User: The site on this DUF7344 domain-containing protein from Halobacteria poses a chemical problem: leucines, valines and alanines lie among charged side chains on a mostly helical surface. A binder has to cover the greasy parts while accommodating the charges beside them.

The target sequence is: MIPVGTDRSVVSESRLDAALSLVADRQRRRVIRRLRTDSDGETTFEELVDDLHDADATESLPADTDREGLEIRLIHSHLPKLADHGLIEHRRDEGVIRYRPDERVEAVLDALPTEHEPTPYGT

The starting minibinder is: SPRREALEEYVEEIERMIREKGIPDVDSFIRYFKRRNPDVSDDDLVGLKFFLIAYSGGVRDEAAIERILEALRRFGAERAVEAAEQFKRIMFQ

Computed backbone of the complex, before any changes:
């Protein structure tokens, strides 16, 4: 009978807020950018970990410490948050991650520079 | 207008918070700001979130910020964009 409240029809700021929350974290931005490079739209958890870990070693990127630390953050923080907002589908039984592009996330990431990116204050 | 005056006061407080505490992470900054300013609208908080992401992400080119804001207006987030336009002044003072 009643389909959805007014939040559904007018909440442009709420949808932007969700996208901004996904890209607010520097490490999560790196995860999203890596997922965008898969032409098939799918990767495995192991491949994602390998790609992120190897990039840290070769590009002087901030690392989550060692491989195990990176895996823990992906499993317990980054991937759940991305899945909760519909940017990925994570089939844990198969270790498969499918990227679901979101135009708001894409627009913000495309506009943010990756060169000369400073570390956040207070770290 | 009352909202514009509130936004100008927020700009001063945000600048002070950045100077004194930095931006250790965006979500924590937002939580502290909201506690201190309980009447702040959700739309203004979205504008603040965008500003903090851009500022801490190293964006310092005003033309680049304006291009991002134009893209965000396309998604219908005009009120958040209006707030972000005020907050971006912190970058360019």
């Amino acid at each position: 009978m009643i389909p959805v409240g007014t939040d559904r029809s007018v909440v442009s700021e709420s949808r932007l807020d969700a996208a901004l929350s996904l890209v607010a974290d520097r490490q999560r931005r790196r995860v999203i950018r890596r997922l965008r490079t898969d032409s098939d739209g799918e990767t495995t958890f192991e491949e994602l970990v390998d790609d992120l870990h190897d990039a840290d070693a070769t590009e002087s990127l901030p690392a989550d410490t060692d491989r195990e630390g990176l895996e823990i953050r992906l499993i317990h923080s980054h991937l759940p948050k991305l899945a909760d907002h519909g940017l990925i589908e994570h089939r844990r039984d198969e270790g498969v991650i499918r990227y679901r592009p979101d135009e708001r996330v894409e627009a913000v990431l495309d506009a943010l520079p990756t060169e000369h990116e400073p570390t956040p204050y207070g770290t | 207008s009352p909202r514009r005056e509130a936004l100008e006061e927020y700009v001063e407080e945000i600048e002070r918070m950045i100077r004194e505490k930095g931006i250790p992470d965006v979500d924590s900054f937002i939580r502290y700001f909201k506690r201190r300013n309980p009447d702040v609208s959700d739309d203004d908080l979205v504008g603040l979130k965008f500003f903090l992401i851009a500022y801490s992400g190293g964006v310092r080119d005003e033309a680049a910020i304006e291009r991002i804001l134009e893209a965000l207006r396309r998604f219908g987030a005009e009120r958040a964009v209006e707030a972000a336009e005020q907050f971006k002044r912190i970058m360019f003072q």

How do the two meet?

Expert: All structures and binding effects here are computed predictions, not laboratory measurements. The binder's third helix lays Val46, Phe50 and Ile53 across a target patch that includes Leu16, Leu20, Val23 and Leu112, while its Lys49 forms a salt bridge with target Asp17. From the fourth helix, binder Phe75 reaches target Glu103, Arg104 and Ala107. This design is the first baseline, and any variant that scores above the baseline takes its place.

User: What happens with p.Lys49Arg, p.Phe50Thr, p.Ile53Ala and p.Ala77His together in the binder?

Expert: Binder Lys49, Phe50 and Ile53 all touch target Leu20, with the lysine also bonding to target Asp17 and Ser21. Binder Ala77, in a loop, rests against target Glu13. The modelled interface deteriorates sharply, and the variant cannot be placed reliably. Shrinking two hydrophobic side chains probably strips cover from the patch, but the four replacements cannot be judged separately.

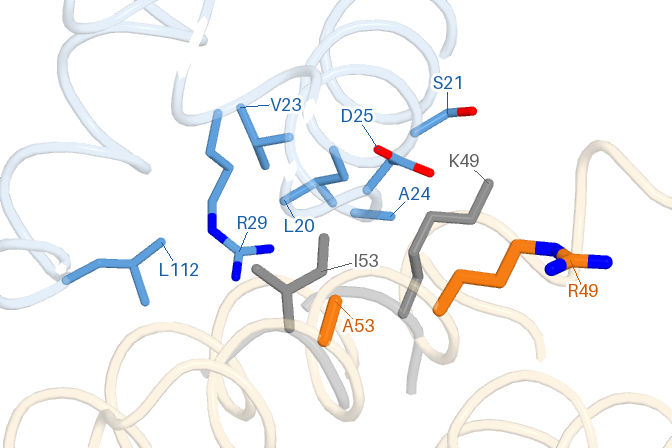
Binder p.Ile53Ala and p.Lys49Arg near target Leu20, Ser21, Val23 and Leu112, with old side chains gray, new ones orange and target residues blue. Dashes in these pictures mark polar contacts in a single prediction; the description keeps to bonds found in a majority of the models.

User: How about p.Ile23Leu with p.Val26Ile?

Expert: Binder Ile23, in a loop, grazes target Tyr121, and Val26 in the binder's second helix touches target Ala24. The variant scores about level with the baseline, which stays. The new Ile26 keeps that contact, Leu23 has no lasting partner, and binder Asp27 loses its salt bridge to target Lys81. That bridge may therefore contribute little.

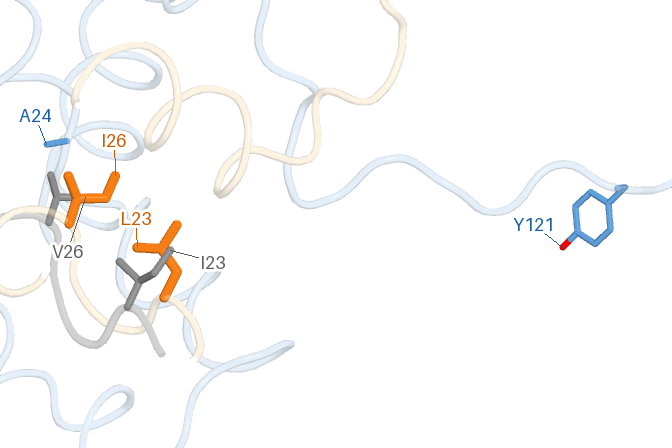
Binder p.Val26Ile and p.Ile23Leu with target Ala24 and Tyr121.

User: What do p.Ile18Glu and p.Phe50Asp do?

Expert: Ile18, in the binder's first helix, has no regular contact with the target, whereas its Phe50 lies against target Leu20. This variant scores far below the baseline and has no dependable binding arrangement. A carboxylate is costly to bury against leucine, which is a plausible cause, although the new glutamate could also disturb the binder's own fold.

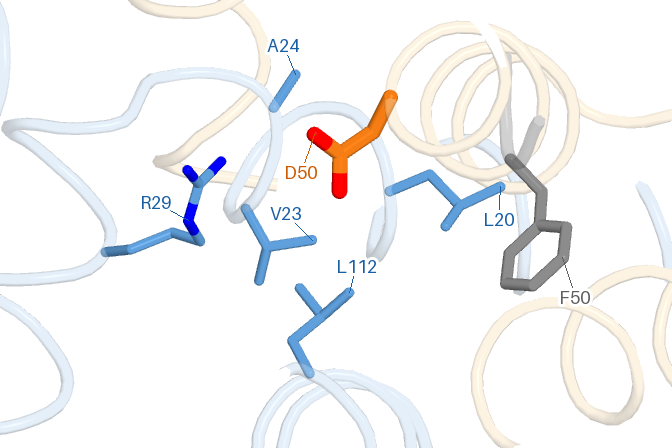
Binder p.Phe50Asp, overlaid on the baseline pose, near target Leu20, Val23 and Leu112.

User: And p.Pro24Val with p.Ala77Leu?

Expert: Both sit in binder loops, Pro24 brushing target Tyr121 and Ala77 meeting target Glu13. The modelled interface deteriorates greatly, leaving no trustworthy contacts to read. Both variants that enlarge binder Ala77 fare badly, so space there may be tight, but neither isolates that replacement. Losing the proline could also loosen its loop.

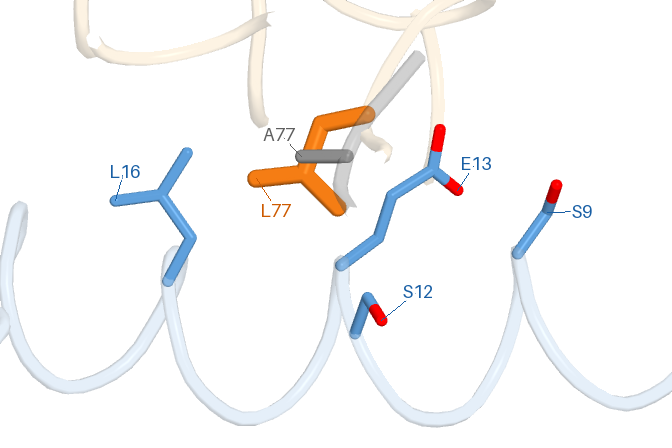
Binder p.Ala77Leu beside target Ser9, Ser12, Glu13 and Leu16.

User: What about p.Arg79Leu alone?

Expert: Arg79, in the binder's fifth helix, has a backbone hydrogen bond with target Glu13. The variant scores far below the baseline. The leucine makes no steady contact, though binder Ala71 now touches target Ala107. Since leucine has the same backbone groups, the effect may be indirect, perhaps through how this end of the helix sits. Removing a positive charge near an acidic stretch of the target could also matter.

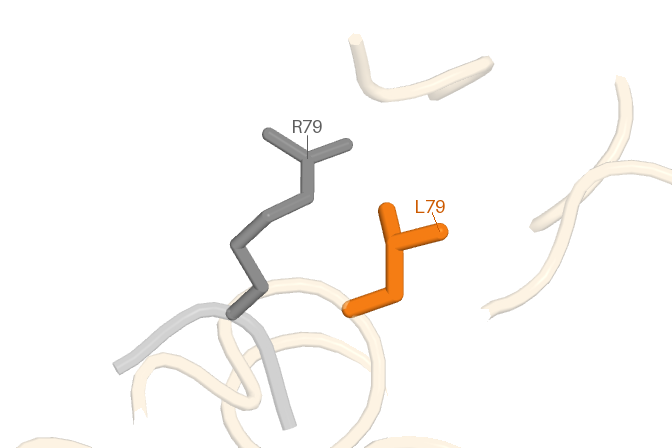
Binder p.Arg79Leu, with the old binder overlaid on the new pose and no target residue close enough to draw.

User: How does p.Asp43Glu fare?

Expert: Asp43, in the binder's third helix, touches target Glu13, putting two negative charges close together. The modelled interface improves, and this variant becomes the baseline. Binder Glu43 has the same contact and the same like-charge neighbor, so the contacts do not explain the gain. The extra methylene may give the carboxylate more freedom to find a comfortable position.

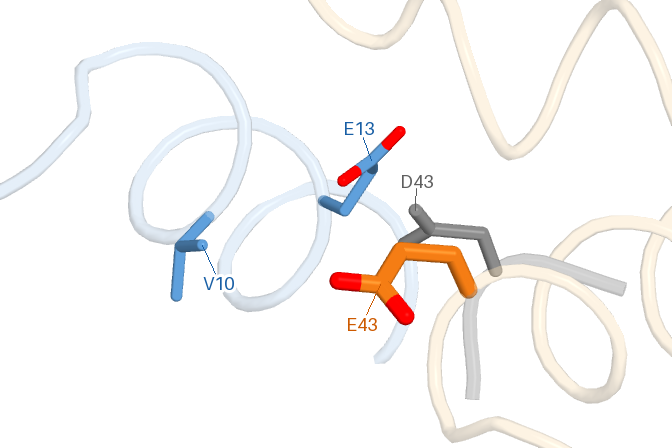
Binder p.Asp43Glu with target Val10 and Glu13.

User: With that carried forward, what does p.Val46Ile do?

Expert: In this baseline, binder Val46 touches target Leu16 and Asp17 from the third helix. The modelled interface is essentially unchanged in quality, so valine stays. Isoleucine keeps both contacts and also reaches target Glu13. There seems to be room for an extra carbon, but little reward for it.

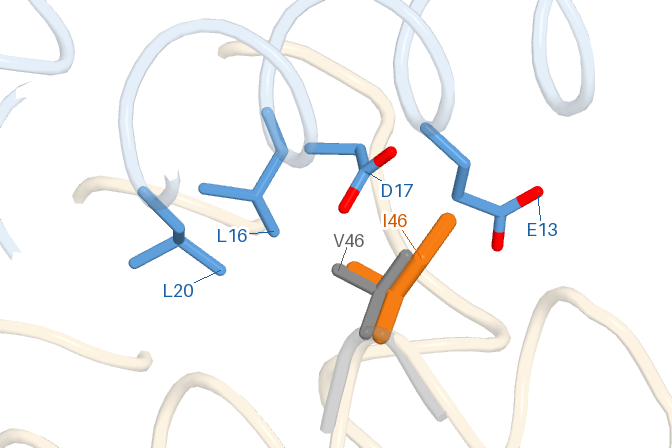
Binder p.Val46Ile among target Glu13, Leu16, Asp17 and Leu20.

User: What follows from p.Ile14Ala and p.Ala71Val?

Expert: Ile14, in the binder's first helix, does not engage the target, and Ala71, in its fourth, only just reaches target Ala107. The variant scores above the baseline, and both replacements are kept. Binder Val71 now sits firmly against that alanine. Binder Glu43, Phe50 and Phe75 gain contacts with target Val10, Leu112 and Leu16, respectively, while binder Val46, Lys49 and Ile68 lose theirs with target Leu16, Ser21 and Ala111. Valine plausibly fills a small hydrophobic gap, although the other replacement may share in the resettling.

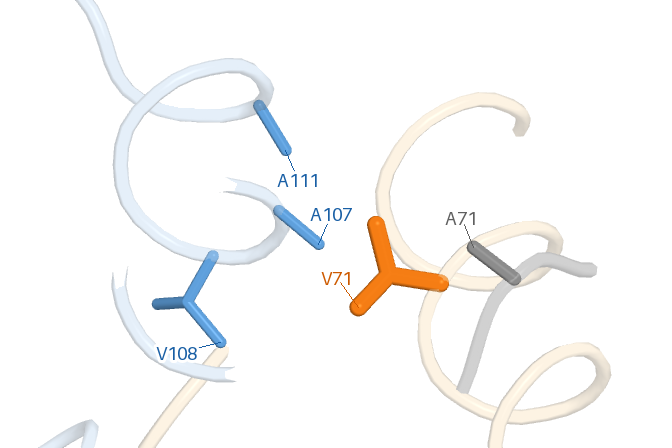
Binder p.Ala71Val facing target Ala107, Val108 and Ala111.

User: And p.Glu62Ala?

Expert: Glu62, in the binder's fourth helix, has no stable partner on the target. The modelled interface deteriorates, so glutamate stays. Alanine has no partner either. Binder Arg67 gains a hydrogen bond to the backbone of target Ala111, but binder Phe50 loses target Leu112, and binder Glu78 loses backbone hydrogen bonds with target Ser9 and Glu13. A residue outside the interface can apparently influence how the rest is seated.

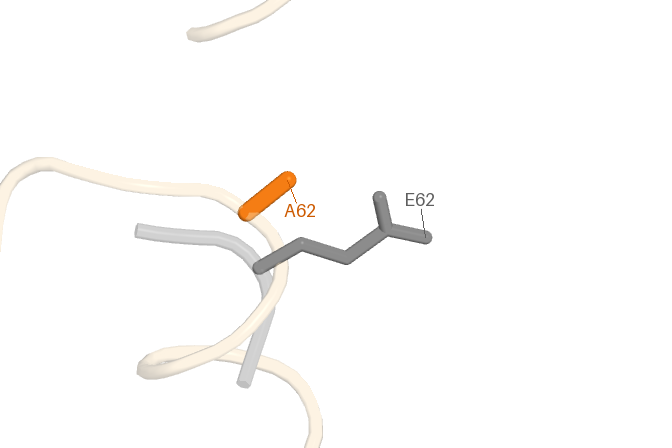
Binder p.Glu62Ala, with no target residue near enough to show.

User: What comes of p.Ala54Val plus p.Glu78Gln?

Expert: Ala54, in the binder's third helix, lightly touches target Leu112 and Pro113, while Glu78, in its fifth, makes those backbone bonds with target Ser9 and Glu13. The variant scores below the baseline and is dropped. The binder shifts, and neither new residue holds a contact. Its Glu43 and Val46 leave target Glu13, its Asp27 regains the bridge to target Lys81, and binder Asp25 approaches the like-charged target Asp25. Either crowding by valine or the lost charge could drive the shift.

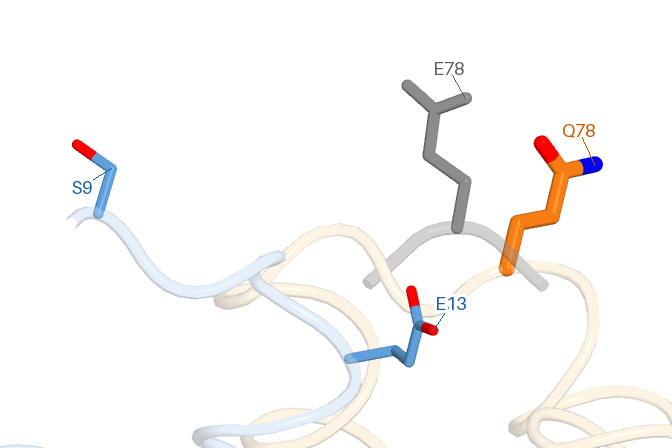
Binder p.Glu78Gln with target Ser9 and Glu13.

User: How do p.Asp27Glu and p.Gly57Met turn out?

Expert: Asp27, in the binder's second helix, has no persistent contact in this baseline. Gly57, in its third, skims target Pro113, Pro118 and Pro120. The modelled interface improves, and both replacements join the baseline. Binder Glu27 touches target Ala24, while binder Met57 lies against target Arg29, Leu112 and Pro113. A flexible, nonpolar methionine can cover surface that glycine leaves open, which probably helps, though both new residues add contacts.

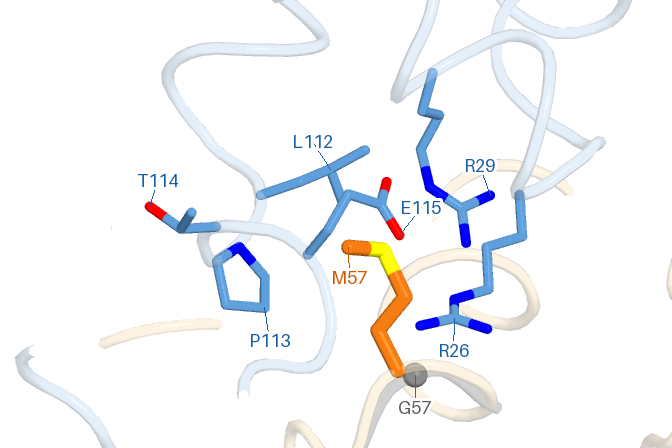
Binder p.Gly57Met near target Arg29, Leu112 and Pro113.

User: What is the effect of p.Arg67Ala?

Expert: Arg67, in the binder's fourth helix, has only a glancing contact with target Ala111. The variant scores below the baseline, so arginine remains. Alanine makes a similarly faint contact, and binder Arg79 gains one with target Val10, neither of which explains the decline. The positive charge may suit this acidic target, or the long side chain may make an occasional hydrogen bond.

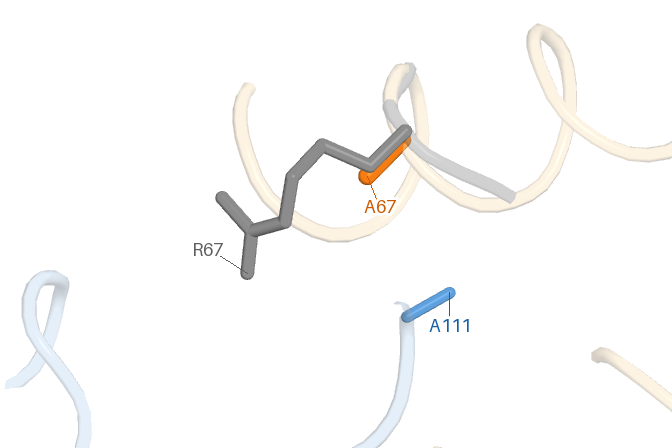
Binder p.Arg67Ala beside target Ala111.

User: What if p.Glu43Asp, p.Ile53Val, p.Met57Gly and p.Phe75Leu are combined?

Expert: Binder Glu43 touches target Val10 and Glu13, and binder Ile53 covers target Leu20, Ala24 and Leu112. Binder Met57 meets target Arg29, Leu112 and Pro113, while binder Phe75 spans target Leu16, Glu103, Arg104 and Ala107. The modelled interface deteriorates, and the baseline stands. On the target, the aspartate no longer reaches Val10, the valine loses Leu112, and the glycine keeps only faint contacts. The leucine retains just target Glu103 and a backbone hydrogen bond with target Ser12. Every side chain shrinks, so thinner coverage is the likely cause, with no single replacement to blame.

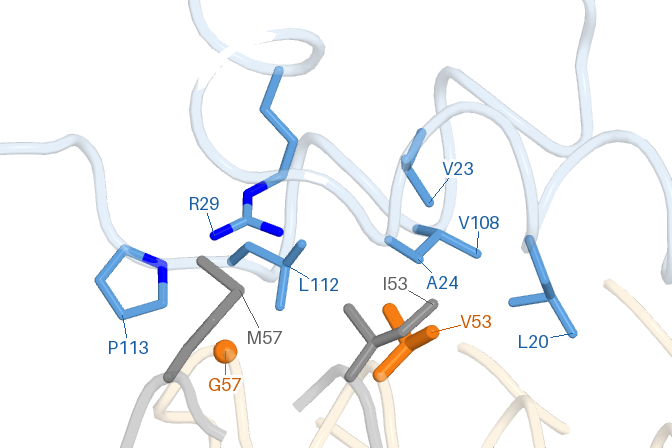
Binder p.Ile53Val and p.Met57Gly near target Leu20, Ala24, Arg29, Leu112 and Pro113.

User: How about p.Met57Lys with p.Leu72Trp?

Expert: Binder Met57 rests on target Arg29, Leu112 and Pro113, and Leu72, in the binder's fourth helix, now only grazes target Leu16. The variant scores far below the baseline, with no reliable placement on the target. Lysine would bring a positive charge beside an arginine and nonpolar residues, and tryptophan may be too bulky for its space. Either could be responsible.

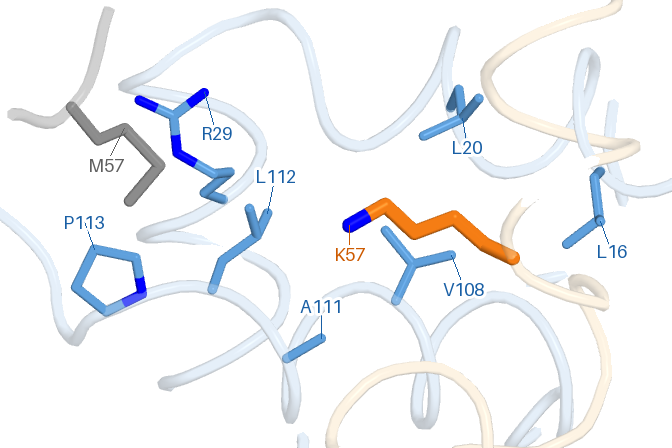
Binder p.Met57Lys, overlaid on the baseline pose, near target Arg29, Leu112 and Pro113.

User: And p.Arg74Lys?

Expert: Arg74, in the binder's fourth helix, brushes target Glu103 and Ala107. The variant scores roughly even with the baseline and is not kept. Lysine makes no lasting contact, suggesting that those light touches matter little, at least while the positive charge is preserved.

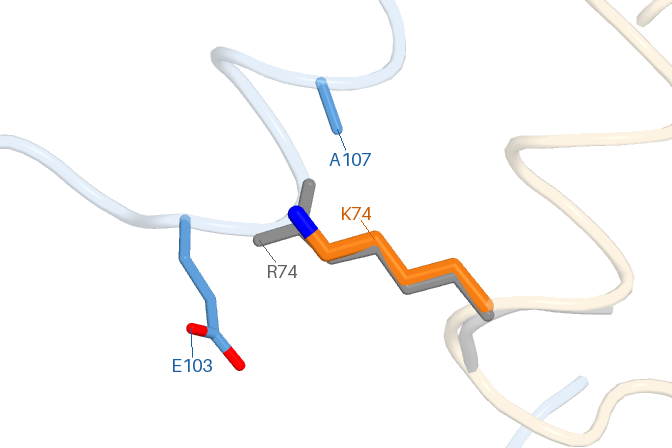
Binder p.Arg74Lys with target Glu103 and Ala107.

User: What happens with p.Val11Ala, p.Tyr32Glu, p.Leu52Ala and p.Lys88Arg?

Expert: These lie in the binder's first, second, third and fifth helices, respectively, and none of the old residues consistently touches the target. The modelled interface improves, so all four are carried forward. The new residues make no steady contacts either, though binder Val26 regains target Ala24. The contacts offer little explanation, and a subtle adjustment of the binder's own helices is one possibility.

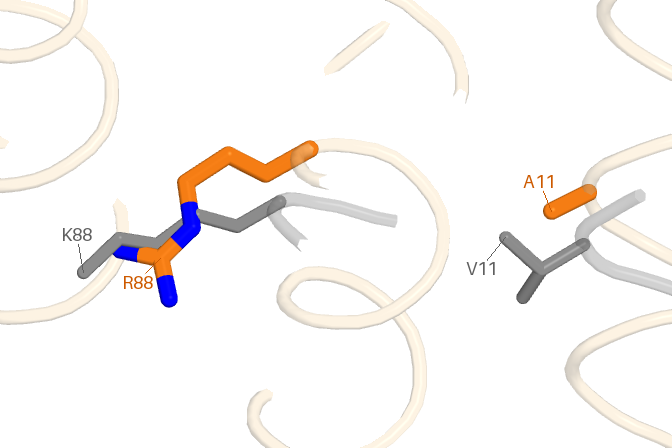
Binder p.Val11Ala and p.Lys88Arg, with no target residue close enough to appear.

User: Which design is best overall?

Expert: It is that latest baseline: SPRREALEEYAEEAERMIREKGIPDVESFIREFKRRNPDVSDEDLVGLKFFAIAYSMGVRDEAAIERILEVLRRFGAERAVEAAEQFRRIMFQ

It carries p.Val11Ala, p.Ile14Ala, p.Asp27Glu, p.Tyr32Glu, p.Asp43Glu, p.Leu52Ala, p.Gly57Met, p.Ala71Val and p.Lys88Arg. It scores far above the starting design, and its interface is predicted with confidence.

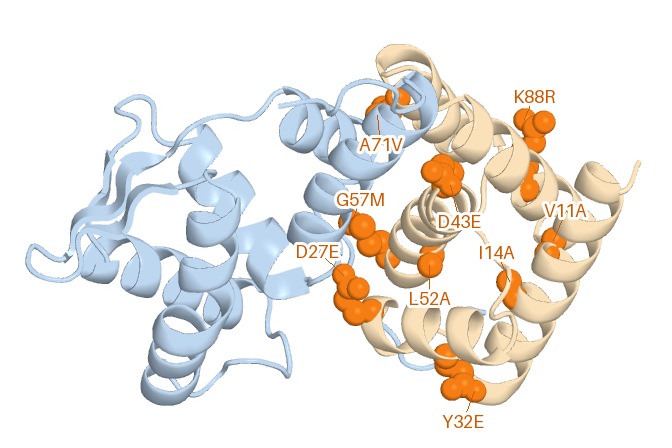
The final complex, with the target pale blue, the binder pale orange and side chains that differ from the start as orange spheres.

User: What does this target want from a binder?

Expert: The predictions favor generous hydrophobic cover. Binder Phe50 and Ile53 lie over target Leu20 and Leu112, binder Met57 extends that cover to target Pro113, and binder Val71 and Phe75 meet target Ala107. Polar contacts surround them: binder Lys49 pairs with target Asp17, binder Arg67 bonds to the backbone of target Ala111, and binder Glu78, Arg79 and Ala80 make backbone hydrogen bonds with target Glu13.

Single replacements support glutamate at binder positions 43 and 62 and arginine at 67 and 79. Combined variants argue, less certainly, against shrinking the central hydrophobic side chains, putting charge at binder positions 50 or 57, or adding bulk at 54, 72 or 77.